The nanobody covered a face of β-strands and the loops around it on a TY-Chap N-terminal domain-containing protein from Rothia. This surface mixed hydrophobic side chains with polar and charged ones. All structures and binding outcomes described here were computed, and none was measured.

Target sequence: MIWQEFEVHLFSTIINFTARTILIIGASNEQGKTGVPFAQFAGINALYGGNTDLVAAICGENVPEDMATFTPQQRDDLQQLGFTPSDDGMTWQRRLPWPAMSHVIWDTVRASTLRLRDIGGIESPDQLTYKAWRYPSNSTKNENDIGDKKLRIPELGIRREQQ

Starting nanobody: QVQLQESGGGSVQAGGSLTLSCAASGYTFSLYTMGWFRQAPGKENEGVAAINTNYGATTYADSVKGRFTISRDNAKDTVYLRMNSLKPEDTAIYYCASSDSYILFWGTFQYWGQGTQVTVSS

Predicted structure:
């Protein structure tokens, strides 16, 4: 798969994103697990009147397993895509009231490929894996709803991480 | 498979102190966030404290801020919750939790321990 196809697949995945869903995409490590650099999307409880906020995050500069250092131009590009570094330096993030406009979703896709392809030097999306889960509802009754720990997203077009 | 084991629960009188431990075992390669939740009888599960295991960034529930301290020992894949100035309303089952999430939110935790009882008597 080429990067343009991956971007379309990722856009389609994000536009249909639901509450309580976490998706992490990253370089496959030696153990077949989803590693660094990464991009992450999290559907969380809405703070602004929607049903969900979306948090998009990319691997930051202070992740010990990742050797990349962002250039001033790369930092400016991320800022133009609406991303800011987290306090702990682990991510650059953009938080969106959900649903969001299509161009905003595209900005999060571009930030992901900027981090994975351009900064991270990943030559092909085929070098990526994902993991995804849906965490339990906020209901704390005596329910055993633990969500879906191994959510499958075949439309993403990359491999799910190995068990 | 990630497994979390809590220890250090028990009974104390109000004003007392207790330290909980949570040891992570199995494959823990991507445990970037660990934390403590609690559930009192008849109440919803609530986040208490969480820590980023690489940089030590922390967050606390308002109800425990200044009284509880979360800390980590990455060499042992262990997190601690030091609880001081305990009150009867701190009585709950305390659960250790962890997440592969790089985003520090209460709702992102995916692995859970079995829980340890803390009882604070007046």
């Amino acid at each position: 798969m080429i990067w343009q196809e991956f971007e379309v697949h990722l856009f389609s995945t994000i536009i249909n994103f639901t509450a309580r869903t976490i998706l992490i995409i990253g370089a496959s490590n030696e153990q077949g697990k989803t590693g660094v650099p990464f991009a992450q999307f999290a559907g969380i409880n809405a703070l602004y009147g929607g049903n969900t906020d979306l948090v998009a995050a990319i691997c930051g500069e202070n992740v010990p397993e990742d050797m990349a250092t962002f250039t001033p131009q790369q930092r400016d590009d991320l800022q133009q895509l609406g991303f800011t570094p987290s306090d702990d330096g682990m991510t650059w993030q953009r938080r969106l009231p959900w649903p969001a406009m299509s161009h905003v979703i595209w900005d999060t896709v571009r930030a992901s490929t900027l981090r994975l392809r351009d900064i991270g030097g990943i030559e092909s999306p085929d070098q990526l894996t994902y993991k995804a889960w849906r965490y339990p509802s906020n209901s704390t009754k005596n329910e055993n709803d633990i969500g879906d720990k191994k959510l499958r997203i075949p439309e993403l077009g990359i491999r799910r991480e190995q068990q | 498979q990630v497994q979390l084991q809590e220890s250090g629960g028990g009974s104390v009188q109000a004003g007392g102190s207790l330290t909980l431990s949570c040891a992570a075992s199995g494959y823990t390669f991507s445990l970037y966030t660990m934390g403590w939740f609690r559930q009192a009888p008849g109440k919803e599960n609530e986040g208490v404290a969480a820590i980023n295991t690489n940089y030590g960034a922390t967050t606390y529930a308002d109800s425990v801020k200044g009284r509880f301290t979360i800390s980590r020992d990455n060499a042992k894949d262990t997190v601690y919750l030091r609880m001081n100035s305990l009150k009867p309303e701190d009585t709950a089952i305390y659960y250790c939790a962890s997440s592969d999430s790089y985003i520090l939110f209460w709702g992102t935790f995916q692995y859970w321990g079995q829980g340890t009882q803390v009882t604070v008597s007046s």

Numbering runs sequentially along each chain, not by an antibody scheme. CDR3 lay across the target's strands, while CDR1 and CDR2 touched nearby loops. Each mutant was made from, and compared with, the best design so far, called the template.

## Mutant 1

Gly107Glu in CDR3 ranked higher and became the template. Glycine had only grazed the target's Tyr135. Glutamate packed against target Ile44, Asn45 and Tyr135 and hydrogen-bonded to both the backbone and side chain of Asn45. Filling this polar site probably outweighed the loss of a contact between binder Ile103 and target Ala57.

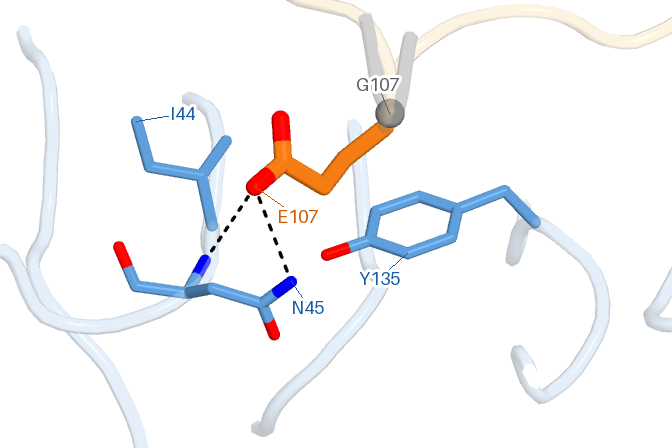
Gly107Glu beside target Ile44, Asn45 and Tyr135, with the old side chain gray, the new one orange and target residues blue. Here and below, any dashes link polar atoms that lie close in one sampled model; the discussion ignores those that don't recur across predictions.

## Mutant 2

Asp100Glu, also in CDR3, ranked higher and was kept. Both acids formed a salt bridge with target Lys131, but glutamate gave up packing on target Trp133 and came near the like-charged Glu161. The longer side chain may have suited the salt bridge, though the contacts did not explain the gain.

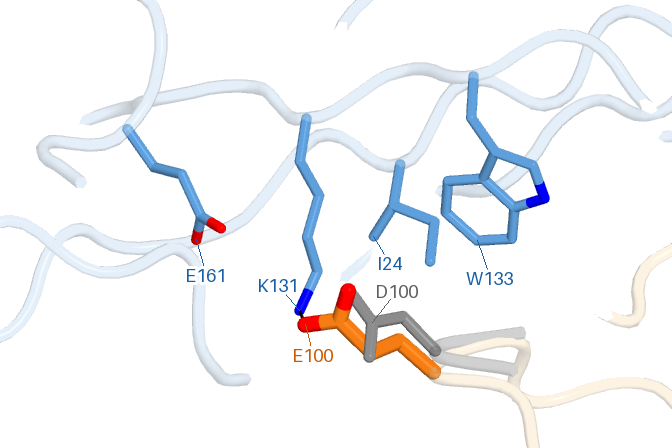
Asp100Glu with target Lys131, Trp133 and Glu161.

## Mutant 3

The CDR3 set Ser99Asn + Ile103Thr + Phe105Asp + Glu107Phe ranked far lower, and the complex could not be modelled reliably. The swaps put polar residues where Ile103 and Phe105 had covered target Val55, and removed the carboxylate that bonded to target Asn45. No single swap could be blamed.

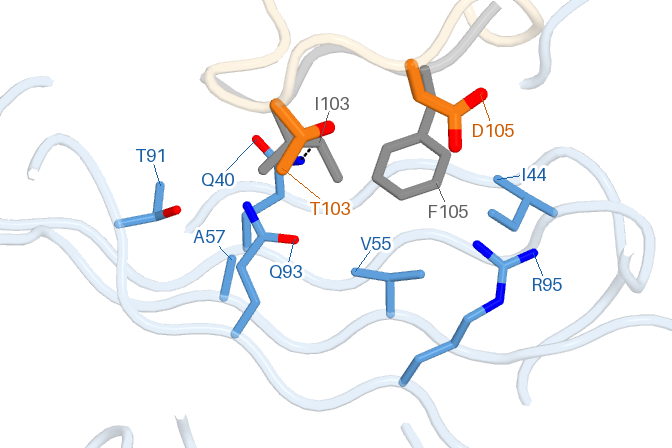
Ile103Thr and Phe105Asp near target Gln40, Ile44, Val55 and Arg95.

## Mutant 4

With Trp106Phe in CDR3, the design ranked higher, giving a new template. Neither ring made lasting contact with the target, so any benefit was presumably indirect, perhaps through the shape of the loop.

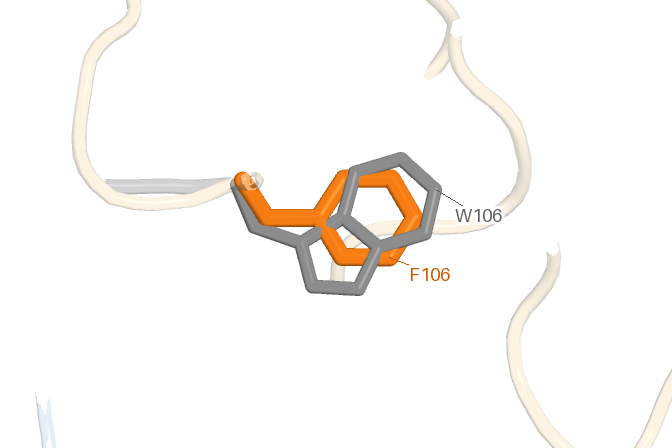
Trp106Phe, with no target residue near enough to be drawn.

## Mutant 5

Tyr27Asp + Glu107His ranked lower. In CDR1, Asp27 replaced packing on target Lys33 with a salt bridge. His107 packed on target Tyr135 and bonded to it through the binder's backbone, but lost Ile44 and both hydrogen bonds to Asn45. That loss was the likelier cause, although the swaps were not tested separately.

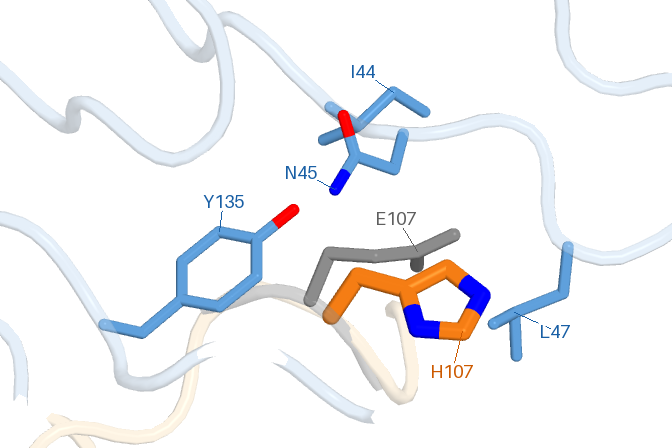
Glu107His beside target Ile44, Asn45 and Tyr135.

## Mutant 6

The CDR1 swap Leu31Asp also ranked lower. Leucine had made no persistent contact, whereas aspartate placed a negative charge near target Glu65, and binder Tyr32 lost its hydrogen bond to that residue. Repulsion between the acids was a plausible reason.

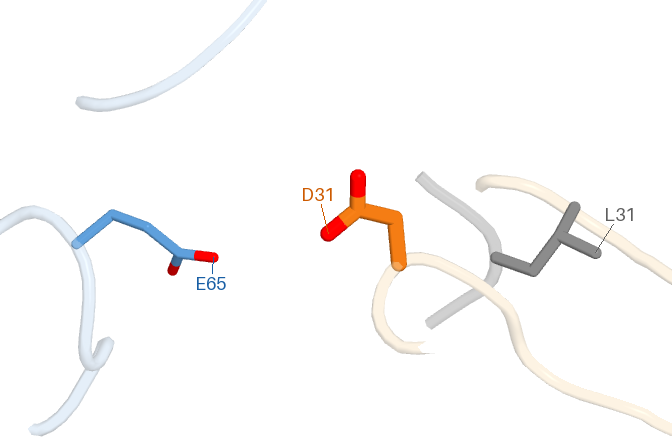
Leu31Asp near target Glu65.

## Mutant 7

Tyr55Trp + Tyr102Leu ranked far lower. In CDR2, Trp55 packed on target Asp88, leaving tyrosine's contacts with Asn62, Pro64 and Met90. In CDR3, Leu102 kept the backbone hydrogen bond to target Gln40 and the packing on Phe38, but traded Ile24 for Thr91. The nanobody shifted on the target, so the cost could not be assigned to either site.

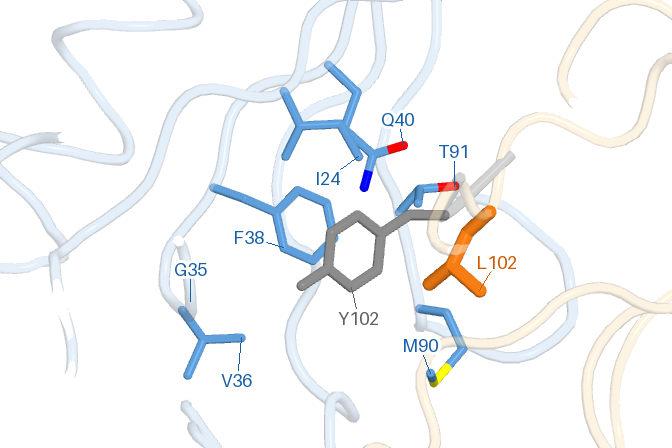
Tyr102Leu among target Ile24, Phe38, Gln40 and Thr91.

## Mutant 8

Ser101Glu + Tyr102Leu + Glu107His + Gln110Trp ranked far lower and gave no dependable binding mode. These CDR3 positions had contacted target Gln40, Phe38, Asn45 and Trp133, among others. Larger residues at 101 and 110 may have crowded Trp133, but the swaps could not be disentangled.

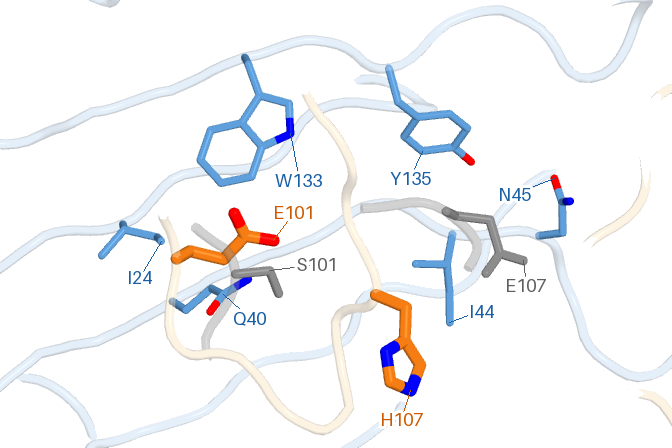
Glu107His and Ser101Glu laid onto the template's pose, near target Gln40, Asn45, Trp133 and Tyr135.

## Mutant 9

On its own, Gln110Tyr in CDR3 ranked far lower. Tyrosine kept glutamine's packing on target Trp133 and added packing and a hydrogen bond at target Lys149. However, binder Glu107 lost all contact with target Asn45. The ring seemed to win its new contacts by disturbing more valuable ones along the loop.

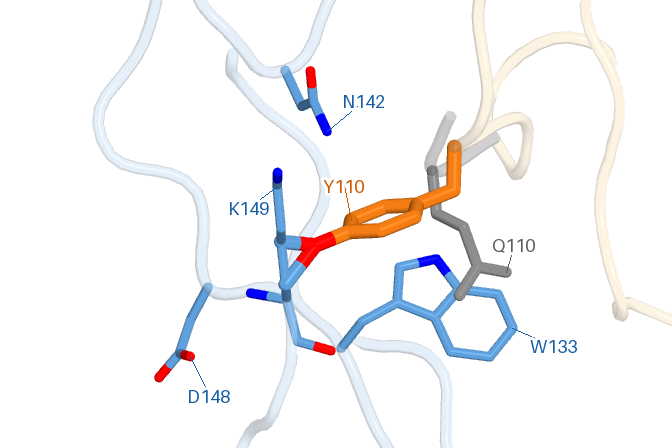
Gln110Tyr with target Trp133 and Lys149.

## Mutant 10

Thr33Leu + Ala57Ser ranked higher, and both swaps were carried forward. Position 33 in CDR1 had no stable contact before or after, and position 57 in CDR2 only brushed target Asp88 either way. A hydroxyl could suit that acidic neighbour, but the contacts left the gain unexplained.

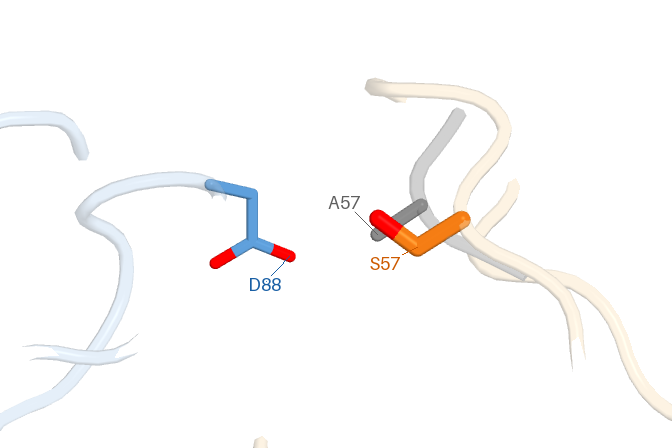
Ala57Ser near target Asp88.

## Mutant 11

Tyr32Phe + Asn52Lys + Ser57Tyr + Glu107Lys ranked far lower. In CDR2, Lys52 gained a salt bridge to target Asp88 and Tyr57 packed on the same residue. Against this, Phe32 lost target Glu65, and Lys107 kept neither Ile44 nor Asn45, resting on Tyr135 instead. Losing the Asn45 bonds may again have been costly, though the swap was not isolated.

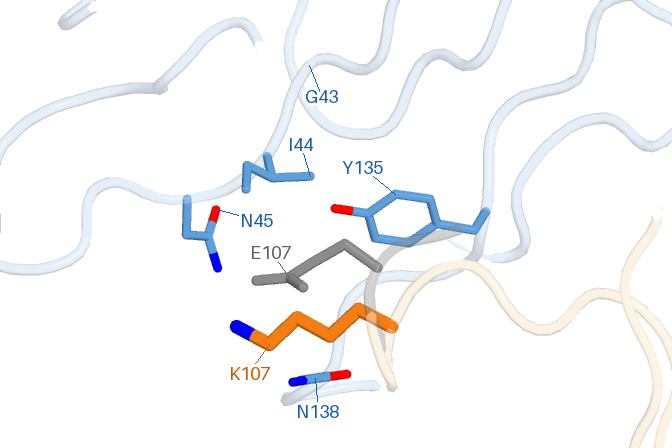
Glu107Lys beside target Ile44, Asn45 and Tyr135.

## Mutant 12

Tyr55Gly ranked about the same, so the template stayed. The swap erased hydrogen bonds to target Asn62 and packing on Pro64 and Met90, and binder Tyr32 lost contacts too. Meanwhile, binder Asn52 bonded to target Asp88 and Glu100 packed on target Trp133. Either these gains compensated, or the tyrosine contributed less than its contacts suggested.

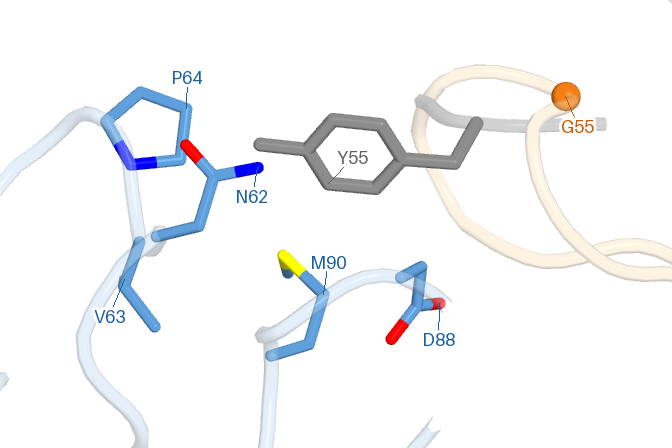
Tyr55Gly near target Asn62, Pro64 and Met90.

## Mutant 13

Tyr32Asn + Asn52Ser + Ile103Val + Phe105Glu ranked higher and became the template. Asn32 gave up target Glu65 and Met90, though binder Asn54 and Tyr102 now packed on Met90. Ser52 hardly met the target. Val103 kept target Gln40 and Val55 but lost Gln93. Glu105 left Val55, stayed on target Ile44 and formed a salt bridge with Arg95. That charge pair was an appealing explanation, but the credit belonged to the whole set.

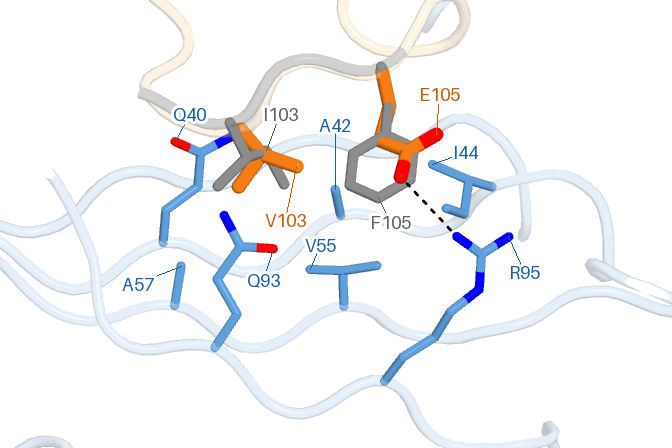
Ile103Val and Phe105Glu with target Gln40, Ile44, Val55 and Arg95.

## Mutant 14

Asn54Trp in CDR2 left the ranking essentially unchanged and was not kept. Both residues packed on target Pro64 and Met90, so the large ring apparently added little.

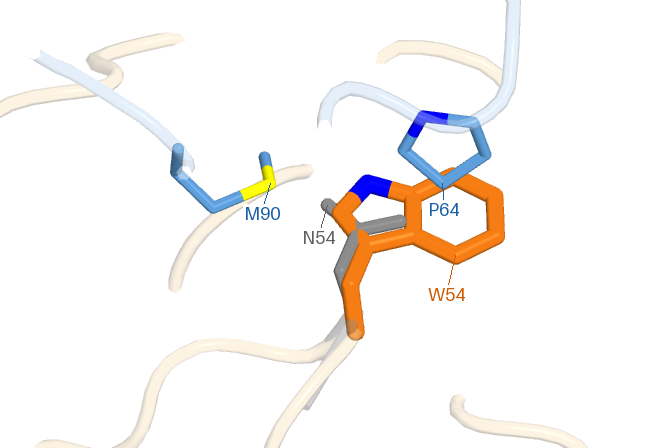
Asn54Trp against target Pro64 and Met90.

## Mutant 15

Glu105Trp + Glu107Val ranked far lower. Both new side chains packed on target Ile44, with Trp105 also on Val55 and Val107 on Tyr135. The salt bridge to target Arg95 and the bonds to Asn45 vanished, as did some packing by binder Tyr55 and Val103. Hydrophobic contact seemed a poor substitute for the pair of carboxylates.

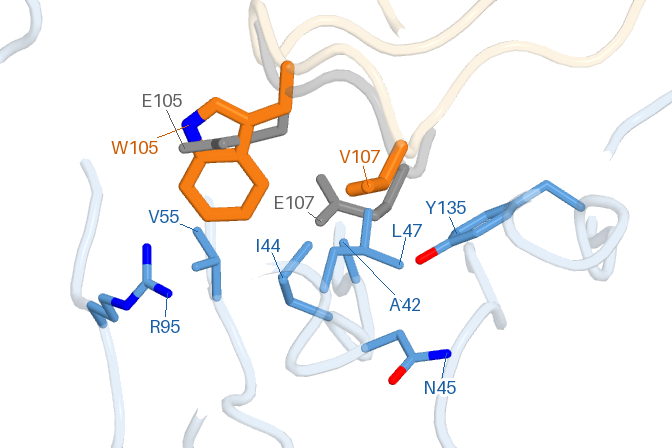
Glu107Val and Glu105Trp near target Ile44, Asn45, Arg95 and Tyr135.

## Mutant 16

Ser99Ile + Ser101Pro + Phe106Val + Gln110Arg ranked far lower, with no trustworthy placement on the target. Proline removed the hydroxyl that could bond to target Gln40 and may have distorted CDR3. Positions 99 and 110 also bordered target Trp133, so the cause remained open.

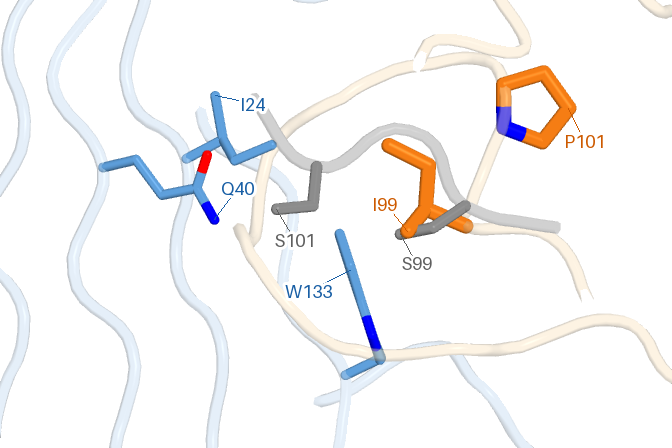
Ser101Pro and Ser99Ile laid onto the template's pose, near target Ile24, Gln40 and Trp133.

## Overall design and lessons

Mutant 13 was the best design. It ranked far higher than the start and had a confidently predicted interface. It carried Tyr32Asn + Thr33Leu + Asn52Ser + Ala57Ser + Asp100Glu + Ile103Val + Phe105Glu + Trp106Phe + Gly107Glu.

Final nanobody: QVQLQESGGGSVQAGGSLTLSCAASGYTFSLNLMGWFRQAPGKENEGVAAISTNYGSTTYADSVKGRFTISRDNAKDTVYLRMNSLKPEDTAIYYCASSESYVLEFETFQYWGQGTQVTVSS

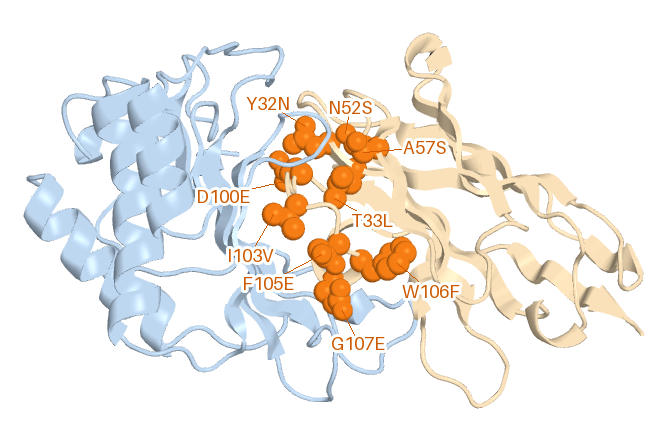
The final complex, with the target pale blue, the binder pale orange and side chains that differ from the start as orange spheres.

The predictions favored an interface carried by CDR3, with three glutamates. Glu107, bonded to target Asn45, had the clearest support: it helped alone, and every mutant that lost those bonds ranked lower. Glu100 outranked aspartate opposite target Lys131. Glu105 paired with target Arg95, although it was never tested alone.

Alongside these, the favored designs kept a small hydroxyl at 101 for target Gln40, tyrosine at 102 over Ile24 and Phe38, and a branched hydrophobic residue at 103 on Val55. Binder Thr108 and Gln110 met target Trp133, and phenylalanine was preferred to tryptophan at 106. CDR2 looked more forgiving, tolerating tryptophan at 54 or glycine at 55, and the final Ser57 hydrogen-bonded to target Asp88.

The predictions argued against an acid at 31 near target Glu65, a bulky ring at 110, and any added packing or salt bridge that came at the expense of the bonds between binder Glu107 and target Asn45.